# Side-chain swaps in a nanobody against a Bacillus transposase

The target is a transposase from Bacillus.

Target sequence: MKNHIKVNGKLLQTNKKWSHLRKKQKDHISNWLRREYIQFVRTHHRKPRKYEHDEIIHEVMNQIQEREIWIPYGEVKKYYVSKIGKWFRKIEGEWERQIDNNERLKALKEK

Starting nanobody, numbered sequentially along the chain: EVQLLESGGGEVQPGGSLRLSCAASGFTISDYFMSWYRQAPGKQREWVSTIGWSGRTKYAESVKGRFTISRDNAKNTLYLQMSSLRAEDTAVYYCATISVLGGAQSPDDVEYWGQGTLVTVKP

The predicted pose of the binder on its target:
């Protein structure tokens, strides 16, 4: 059995790719990563630094293991890195819209 | 450990220009939303401008078109270029870091304040 290892009596594929996951599994992992990213920002009031990205991913790996989903860490990290630009832009966009609304209301009151 | 030090304040004529600087130490400014606030005599601190992670900017309506916020990440320094200055721009100007997911513009959402620099626009 090439490209496999035994873990706790289970035979796991060492070359498993993100694309091999079922859609529901991808959606769960994507949502967990996004929520952990947002929670980091809520707690620290800044974007994560390089090593803090790994801390976020490791936290999600615990949830992946609890759901008995097999996917190598490197595949989850590759997906995460492909998405963080979108997530921090969404956070910025929400803040920008809040500012625009506040300034519009403030201008109306000062009339 | 975290320090924000404003400089560049002074006296200027109406219609004049002035550039404020804020040297930051103890953290990397590009990781945060960085803001300018100001406090005129007898008034509460008010939000002036913010620059976000990606360099996008927002301004209070009262300064839009006249003030430009920018940063130099290599020098870890925030700037406010002020032009077409008016008497009502007279205030102490503060550099600040803000919470991204809290209130948008409230001074209560500031994590760190600088000590301030005075800008006086003569009548």

Every structure and binding effect here is computed rather than measured.

## L101→F

Problem: Would you expect L101→F, in the binder's CDR3, to destabilise the binder–target complex?

Solution: No, the complex is likely stabilised. Leucine rests against target V41 and R42, and phenylalanine keeps those contacts while also reaching I91. The larger ring probably fills this hydrophobic patch better. This variant becomes the incumbent, the best design so far and the base for further swaps.

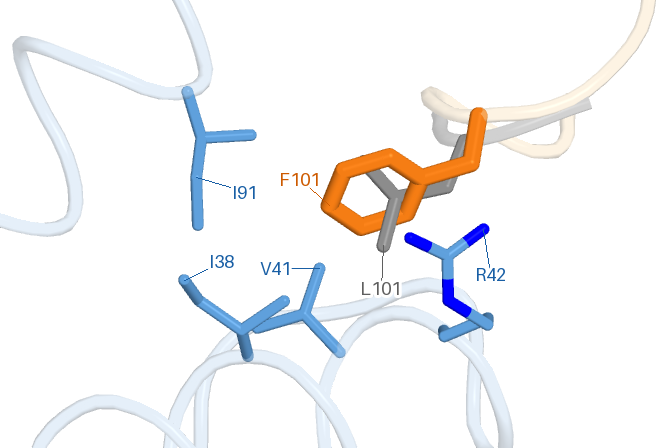
L101→F beside target I38, V41, R42 and I91, with the old side chain gray, the new one orange and target residues blue. In every panel, a dashed line is a polar contact in that particular model; the text counts only contacts that most of the models share.

## W53→Q

Problem: What does W53→Q, in CDR2, do to the binder's affinity for the target?

Solution: It lowers predicted affinity sharply. Tryptophan lies against target V41, R46, K47, F88 and I91, and its backbone hydrogen-bonds to E92. Glutamine retains only K47 and F88, and binder D31 loses its backbone hydrogen bond with target K47. A smaller, polar side chain seems unable to replace the broad ring. The incumbent stays.

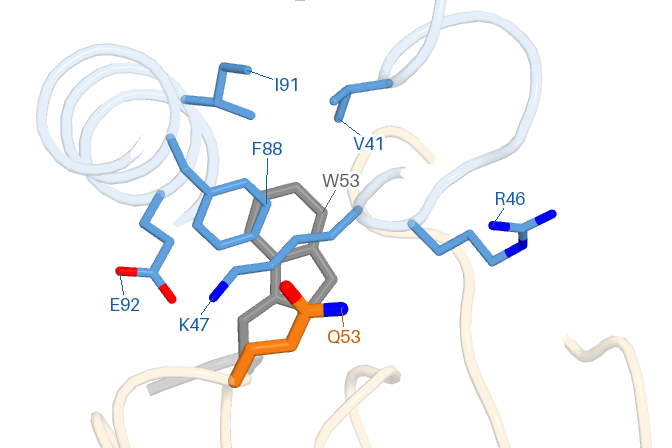
W53→Q among target V41, R46, K47, F88, I91 and E92.

## D31→S and K58→G

Problem: Are D31→S in CDR1 and K58→G in CDR2 likely to make the binder stickier toward the target?

Solution: No, likely far less sticky. Serine keeps the backbone bond with target K47 but gives up aspartate's salt bridge to R49. Binder K58 lies along target W95, E96 and I99 and pairs with D100, whereas glycine only grazes W95. Losing lysine looks the costlier change, though the swaps are not tested apart. Neither is kept.

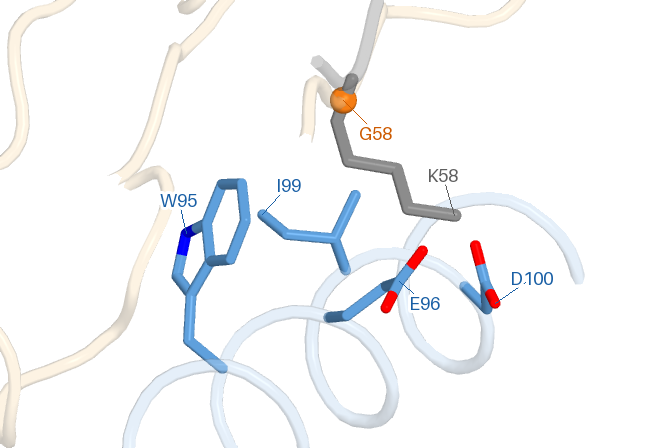
K58→G beside target W95, E96, I99 and D100.

## T50→D and F101→R

Problem: What happens to binding in the variant with T50→D in CDR2 and F101→R in CDR3?

Solution: It likely goes down steeply. In the incumbent, T50 touches target W95, and F101 meets target V41, R42 and I91. The variant cannot be placed reliably, so its contacts are unknown. Both swaps bring charge to largely nonpolar surfaces, a plausible cause of the decline. The incumbent stands.

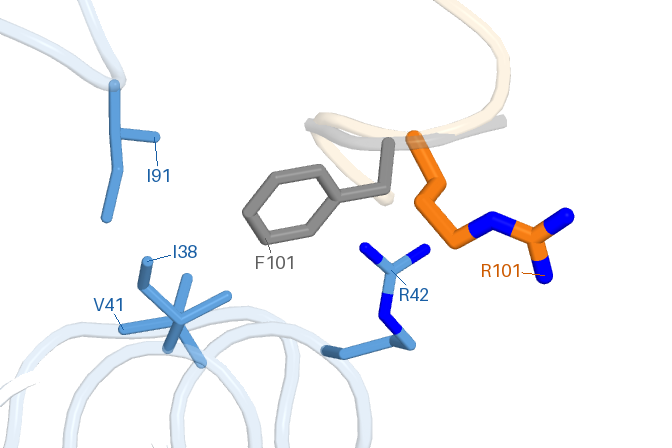
F101→R, with the variant laid onto the incumbent's pose, near target I38, V41, R42 and I91.

## W53→F

Problem: If the CDR2 variant W53→F were made, would it lose grip on the target?

Solution: Yes, its grip is predicted to loosen greatly. Phenylalanine preserves most of tryptophan's contacts, including the backbone bond to target E92, but leans on E92 and no longer reaches I91. So modest a shift hardly explains the size of the loss; the larger indole may simply fit more snugly. The binder keeps W53.

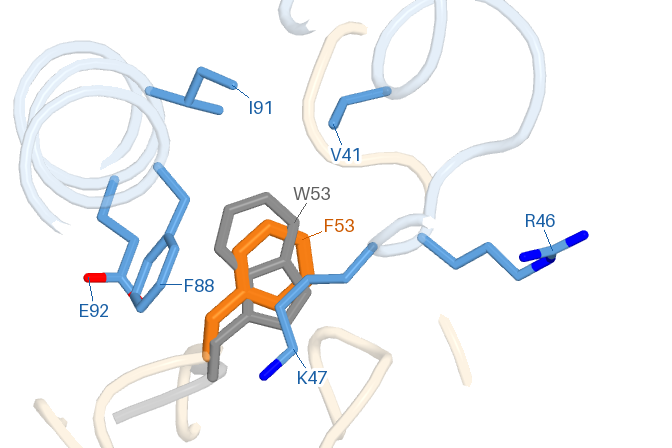
W53→F among target V41, R46, K47, F88, I91 and E92.

## G52→N and W53→H

Problem: Is the variant with G52→N and W53→H, both in CDR2, likely to gain or lose affinity?

Solution: It is likely to lose affinity. Where glycine only brushes target E92, asparagine touches W95 and hydrogen-bonds to E96. Histidine, however, holds only target K47 and F88 from tryptophan's site. Binder D31 gains contact with target R46 but loses its backbone bond to K47. Asparagine may partly offset the smaller ring, but the incumbent remains.

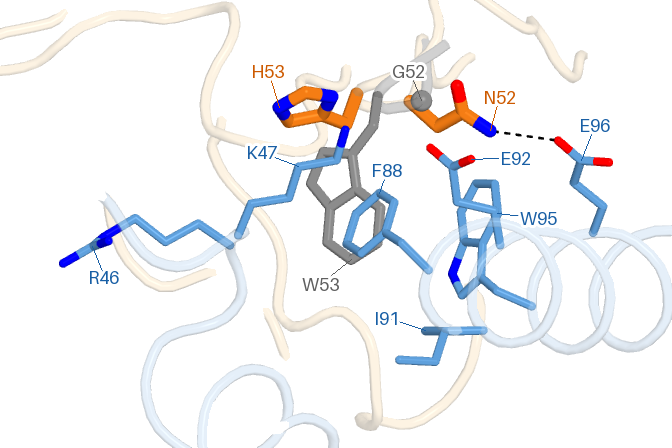
G52→N and W53→H near target R46, K47, F88, I91, E92, W95 and E96.

## D31→Q

Problem: Would you expect D31→Q, in CDR1, to destabilise the complex?

Solution: No, complex stability likely stays about the same. The backbone bond with target K47 survives. In place of the salt bridge to target R49, glutamine rests against that residue and hydrogen-bonds to the backbone of P48. The trade appears even, and the incumbent keeps D31.

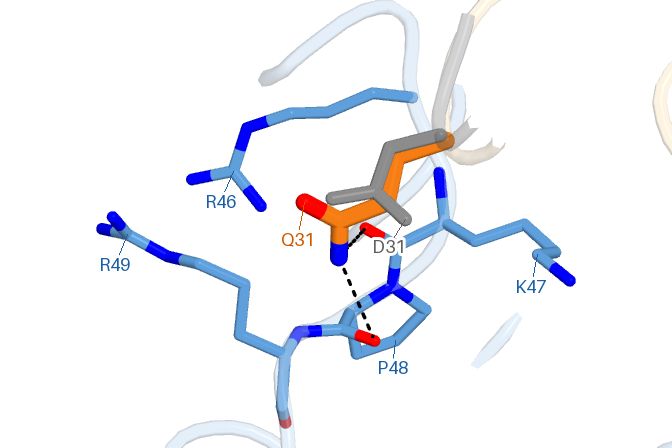
D31→Q beside target R46, K47, P48 and R49.

## F33→L

Problem: What does F33→L, in CDR1, do to the binder's affinity?

Solution: It lowers computed affinity greatly. Phenylalanine spans target E92 and W95, while leucine reaches only W95. Binder W53 also loses target R46 and K47, and binder F101 loses target V41. The ring may therefore help seat the surrounding interface as well as making its own contacts. The swap is dropped.

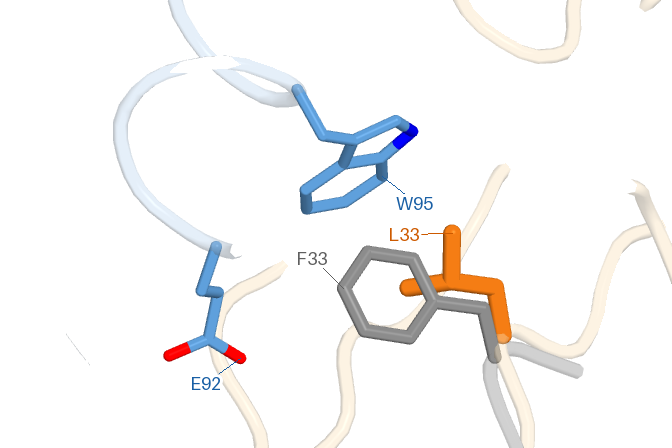
F33→L beside target E92 and W95.

## D31→E and V100→Y

Problem: Are D31→E in CDR1 and V100→Y in CDR3 likely to make the binder stickier?

Solution: No, likely less sticky. Glutamate reproduces aspartate's bonds to target K47 and R49. Valine touches target I91 and W95, whereas tyrosine touches V41 and I91. Meanwhile binder F101 loses target I91, and binder A104 loses target Q98. Tyrosine may crowd CDR3, although its effect is not isolated. The incumbent is unchanged.

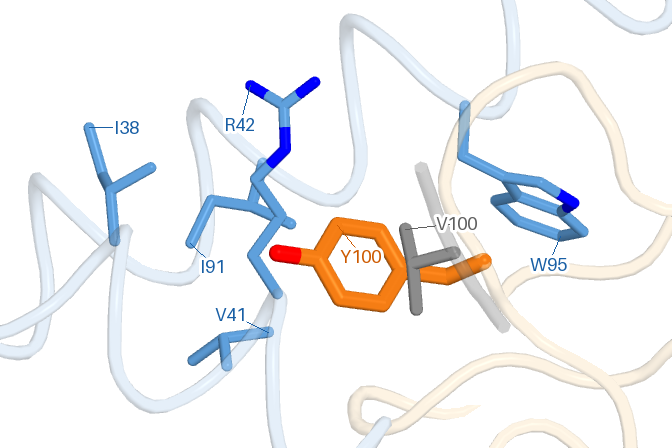
V100→Y near target I38, V41, R42, I91 and W95.

## D31→I and V100→S

Problem: What happens to binding with D31→I in CDR1 and V100→S in CDR3?

Solution: It likely stays put. Isoleucine forfeits the salt bridge to target R49 but lies against R46 and K47, with the backbone bond intact. Serine gives up valine's contacts with target I91 and W95 and just skims H45. Nearby, binder F101 exchanges target R42 for H45. Gains and losses may cancel, or both positions may be fairly tolerant. Neither swap carries forward.

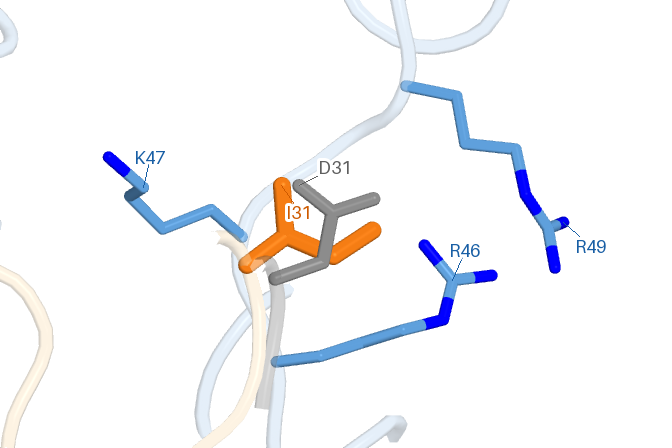
D31→I beside target R46, K47 and R49.

## W53→Y and A104→V

Problem: If a variant with W53→Y in CDR2 and A104→V in CDR3 were made, would it lose grip?

Solution: Yes, its modelled grip would loosen greatly. Tyrosine adds a hydrogen bond to the backbone of target H45 but loses V41 and I91. Valine keeps alanine's contacts with target Q98 and I99 and adds W95. The earlier single swaps cast suspicion on losing tryptophan, though valine could contribute. The incumbent holds.

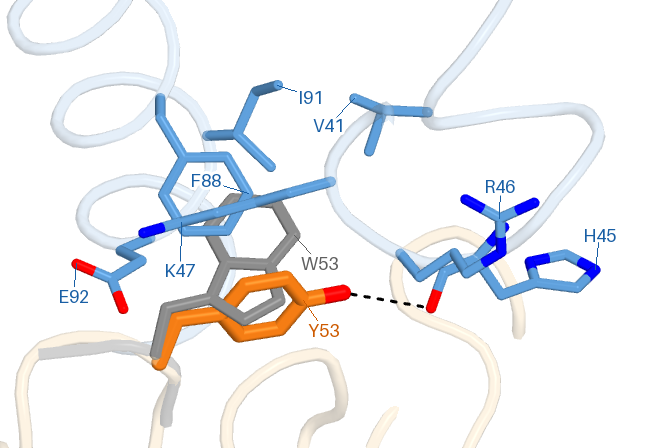
W53→Y among target V41, H45, R46, K47, F88, I91 and E92.

## W53→M

Problem: Is the CDR2 variant W53→M likely to gain or lose affinity?

Solution: It is likely to lose a great deal. Of tryptophan's partners, methionine retains only target R46 and F88, and the backbone bond to E92 disappears. Binder F33 also loses target E92, while new contacts between binder V100 and target H45 apparently fail to compensate. Hydrophobicity alone seems insufficient here, and the incumbent keeps its tryptophan.

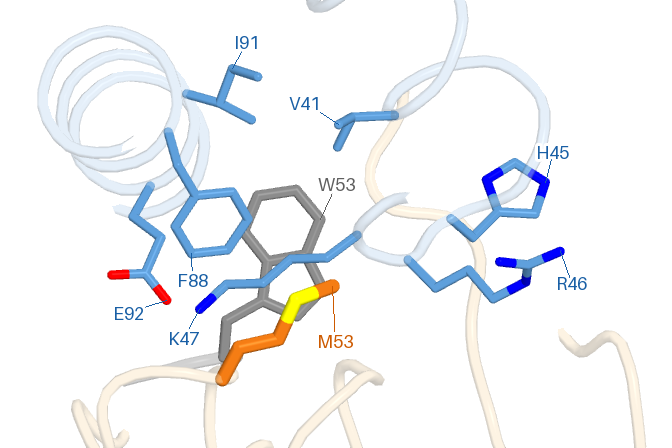
W53→M among target V41, H45, R46, K47, F88, I91 and E92.

## F33→Y and K58→R

Problem: Would you expect F33→Y in CDR1 and K58→R in CDR2 to destabilise the complex?

Solution: Yes, the complex is likely strongly destabilised. The incumbent's F33 and K58 both touch target W95, with the lysine also bridging to target D100. No dependable binding arrangement emerges for the variant, so contacts cannot explain the result. An added hydroxyl or a broader charged group might fit poorly, conservative as these swaps look. Both are set aside.

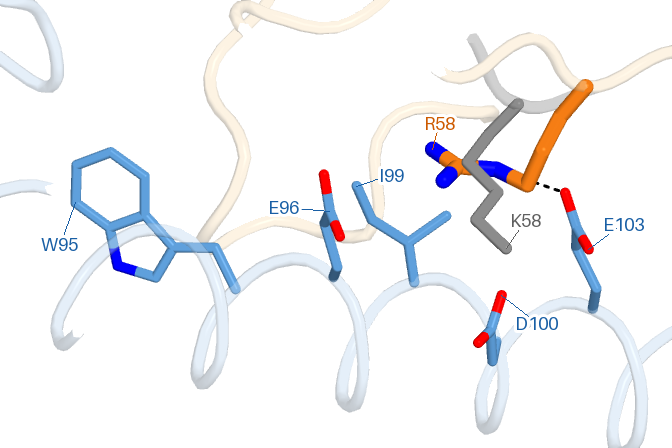
K58→R near target W95, E96, I99, D100 and E103.

## R56→H and E111→D

Problem: What do R56→H in CDR2 and E111→D in CDR3 do to affinity?

Solution: They raise predicted affinity. Histidine replaces arginine's packing and salt bridge at target E96 with a hydrogen bond. Aspartate keeps glutamate's contact with target H45 and adds a hydrogen bond, as binder S99 loses its own bond there. Shorter side chains may suit these polar sites, but the contacts give no clear cause, and neither swap can be credited alone. This variant becomes the incumbent.

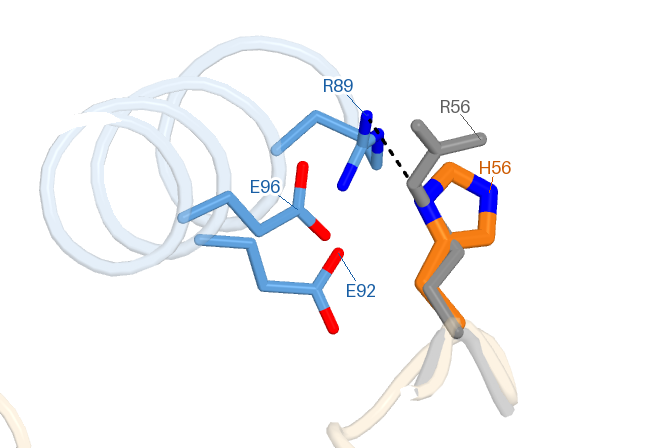
R56→H near target R89, E92 and E96.

## S99→F and A104→S

Problem: Are S99→F and A104→S, both in CDR3, likely to make the binder stickier?

Solution: No, likely much less sticky. Phenylalanine touches target H45, as the original serine does, and finds no new partner for its bulk. Binder A104 nestles against target W95, Q98 and I99 with a backbone bond to Q98, whereas its replacement makes no lasting contact. A hydroxyl may be unwelcome there, though either swap could be responsible. Neither is kept.

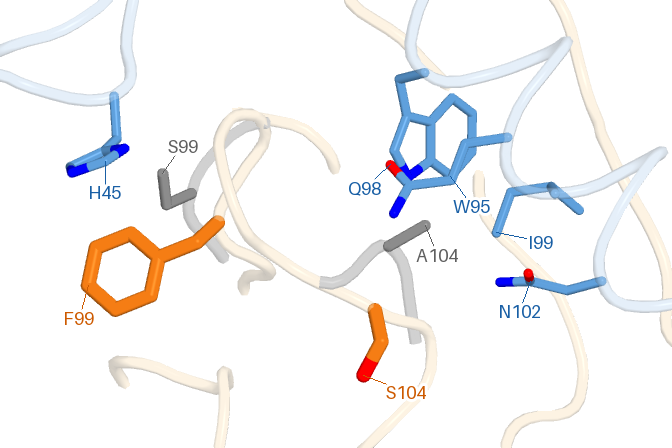
S99→F and A104→S near target H45, W95, Q98, I99 and N102.

## G52→L and Q105→G

Problem: What happens to binding with G52→L in CDR2 and Q105→G in CDR3?

Solution: It likely goes up. Binder G52 scarcely reaches target E92, while leucine settles against E92, W95 and E96. Removing glutamine sacrifices hydrogen bonds to target N102 and E103 and leaves only faint contact with W95 and I99. Binder framework residue W47 also gains contact with target W95. Fuller packing around that ring plausibly outweighs the lost bonds, though the new glycine may also help CDR3 settle. Both swaps enter the incumbent.

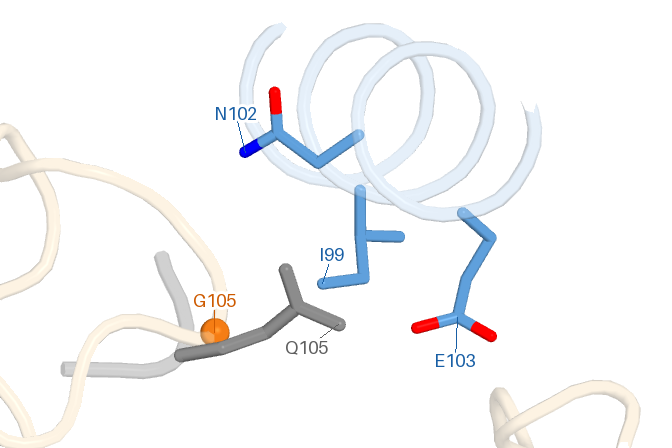
Q105→G beside target I99, N102 and E103.

## S30→Q

Problem: If the CDR1 variant S30→Q were made, would it lose grip?

Solution: No, its predicted grip stays about the same. Serine and glutamine each only graze target K47, suggesting that this position is too peripheral for the extra length to matter. The incumbent keeps S30.

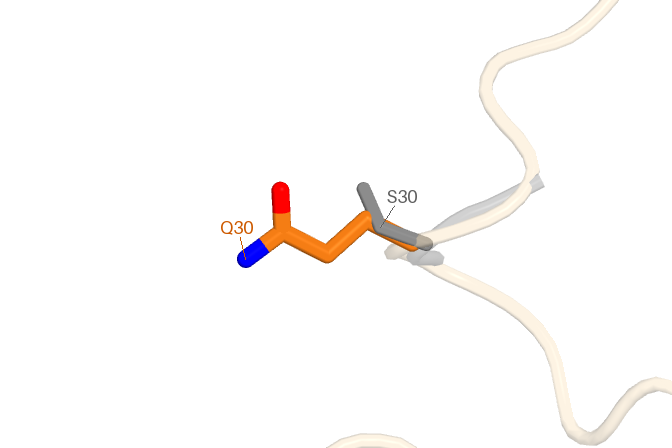
S30→Q, with no target residue close enough to be drawn.

## What this target wants from a binder

The best design overall carries G52→L, R56→H, L101→F, Q105→G and E111→D, and is predicted to bind far better than the start.

Final sequence: EVQLLESGGGEVQPGGSLRLSCAASGFTISDYFMSWYRQAPGKQREWVSTILWSGHTKYAESVKGRFTISRDNAKNTLYLQMSSLRAEDTAVYYCATISVFGGAGSPDDVDYWGQGTLVTVKP

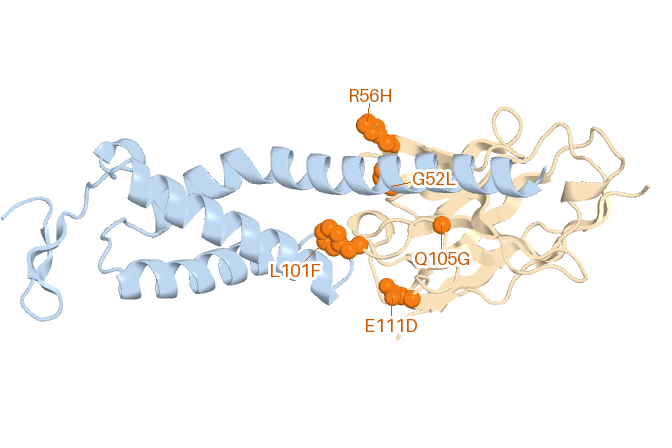
The whole final complex, with the target pale blue, the binder pale orange and side chains that differ from the start as orange spheres.

The predictions favor large aromatic side chains against target V41 and I91. At binder position 53 that means tryptophan, which also reaches target R46, K47, F88 and E92; every variant replacing it fares worse. At binder position 101, phenylalanine outperforms leucine.

They also favor close nonpolar packing around target W95, supplied by binder F33, W47, T50, L52, I98, A104 and the long chain of K58. Polar links complete the interface: binder K58 to target D100, binder S54 to target E92, and binder D111 to target H45. Binder H56 and D111 are supported only as a pair, as are L52 and G105.

Binder positions 30 and 31 allow some variation, the latter perhaps because its hydrogen bond to target K47 uses the backbone. The predictions argue against smaller replacements for binder W53 or F33. More tentatively, since the evidence comes from paired swaps, they disfavor charge at binder positions 50 and 101, bulky rings at 99 and 100, hydroxyls at 33 and 104, and replacing K58.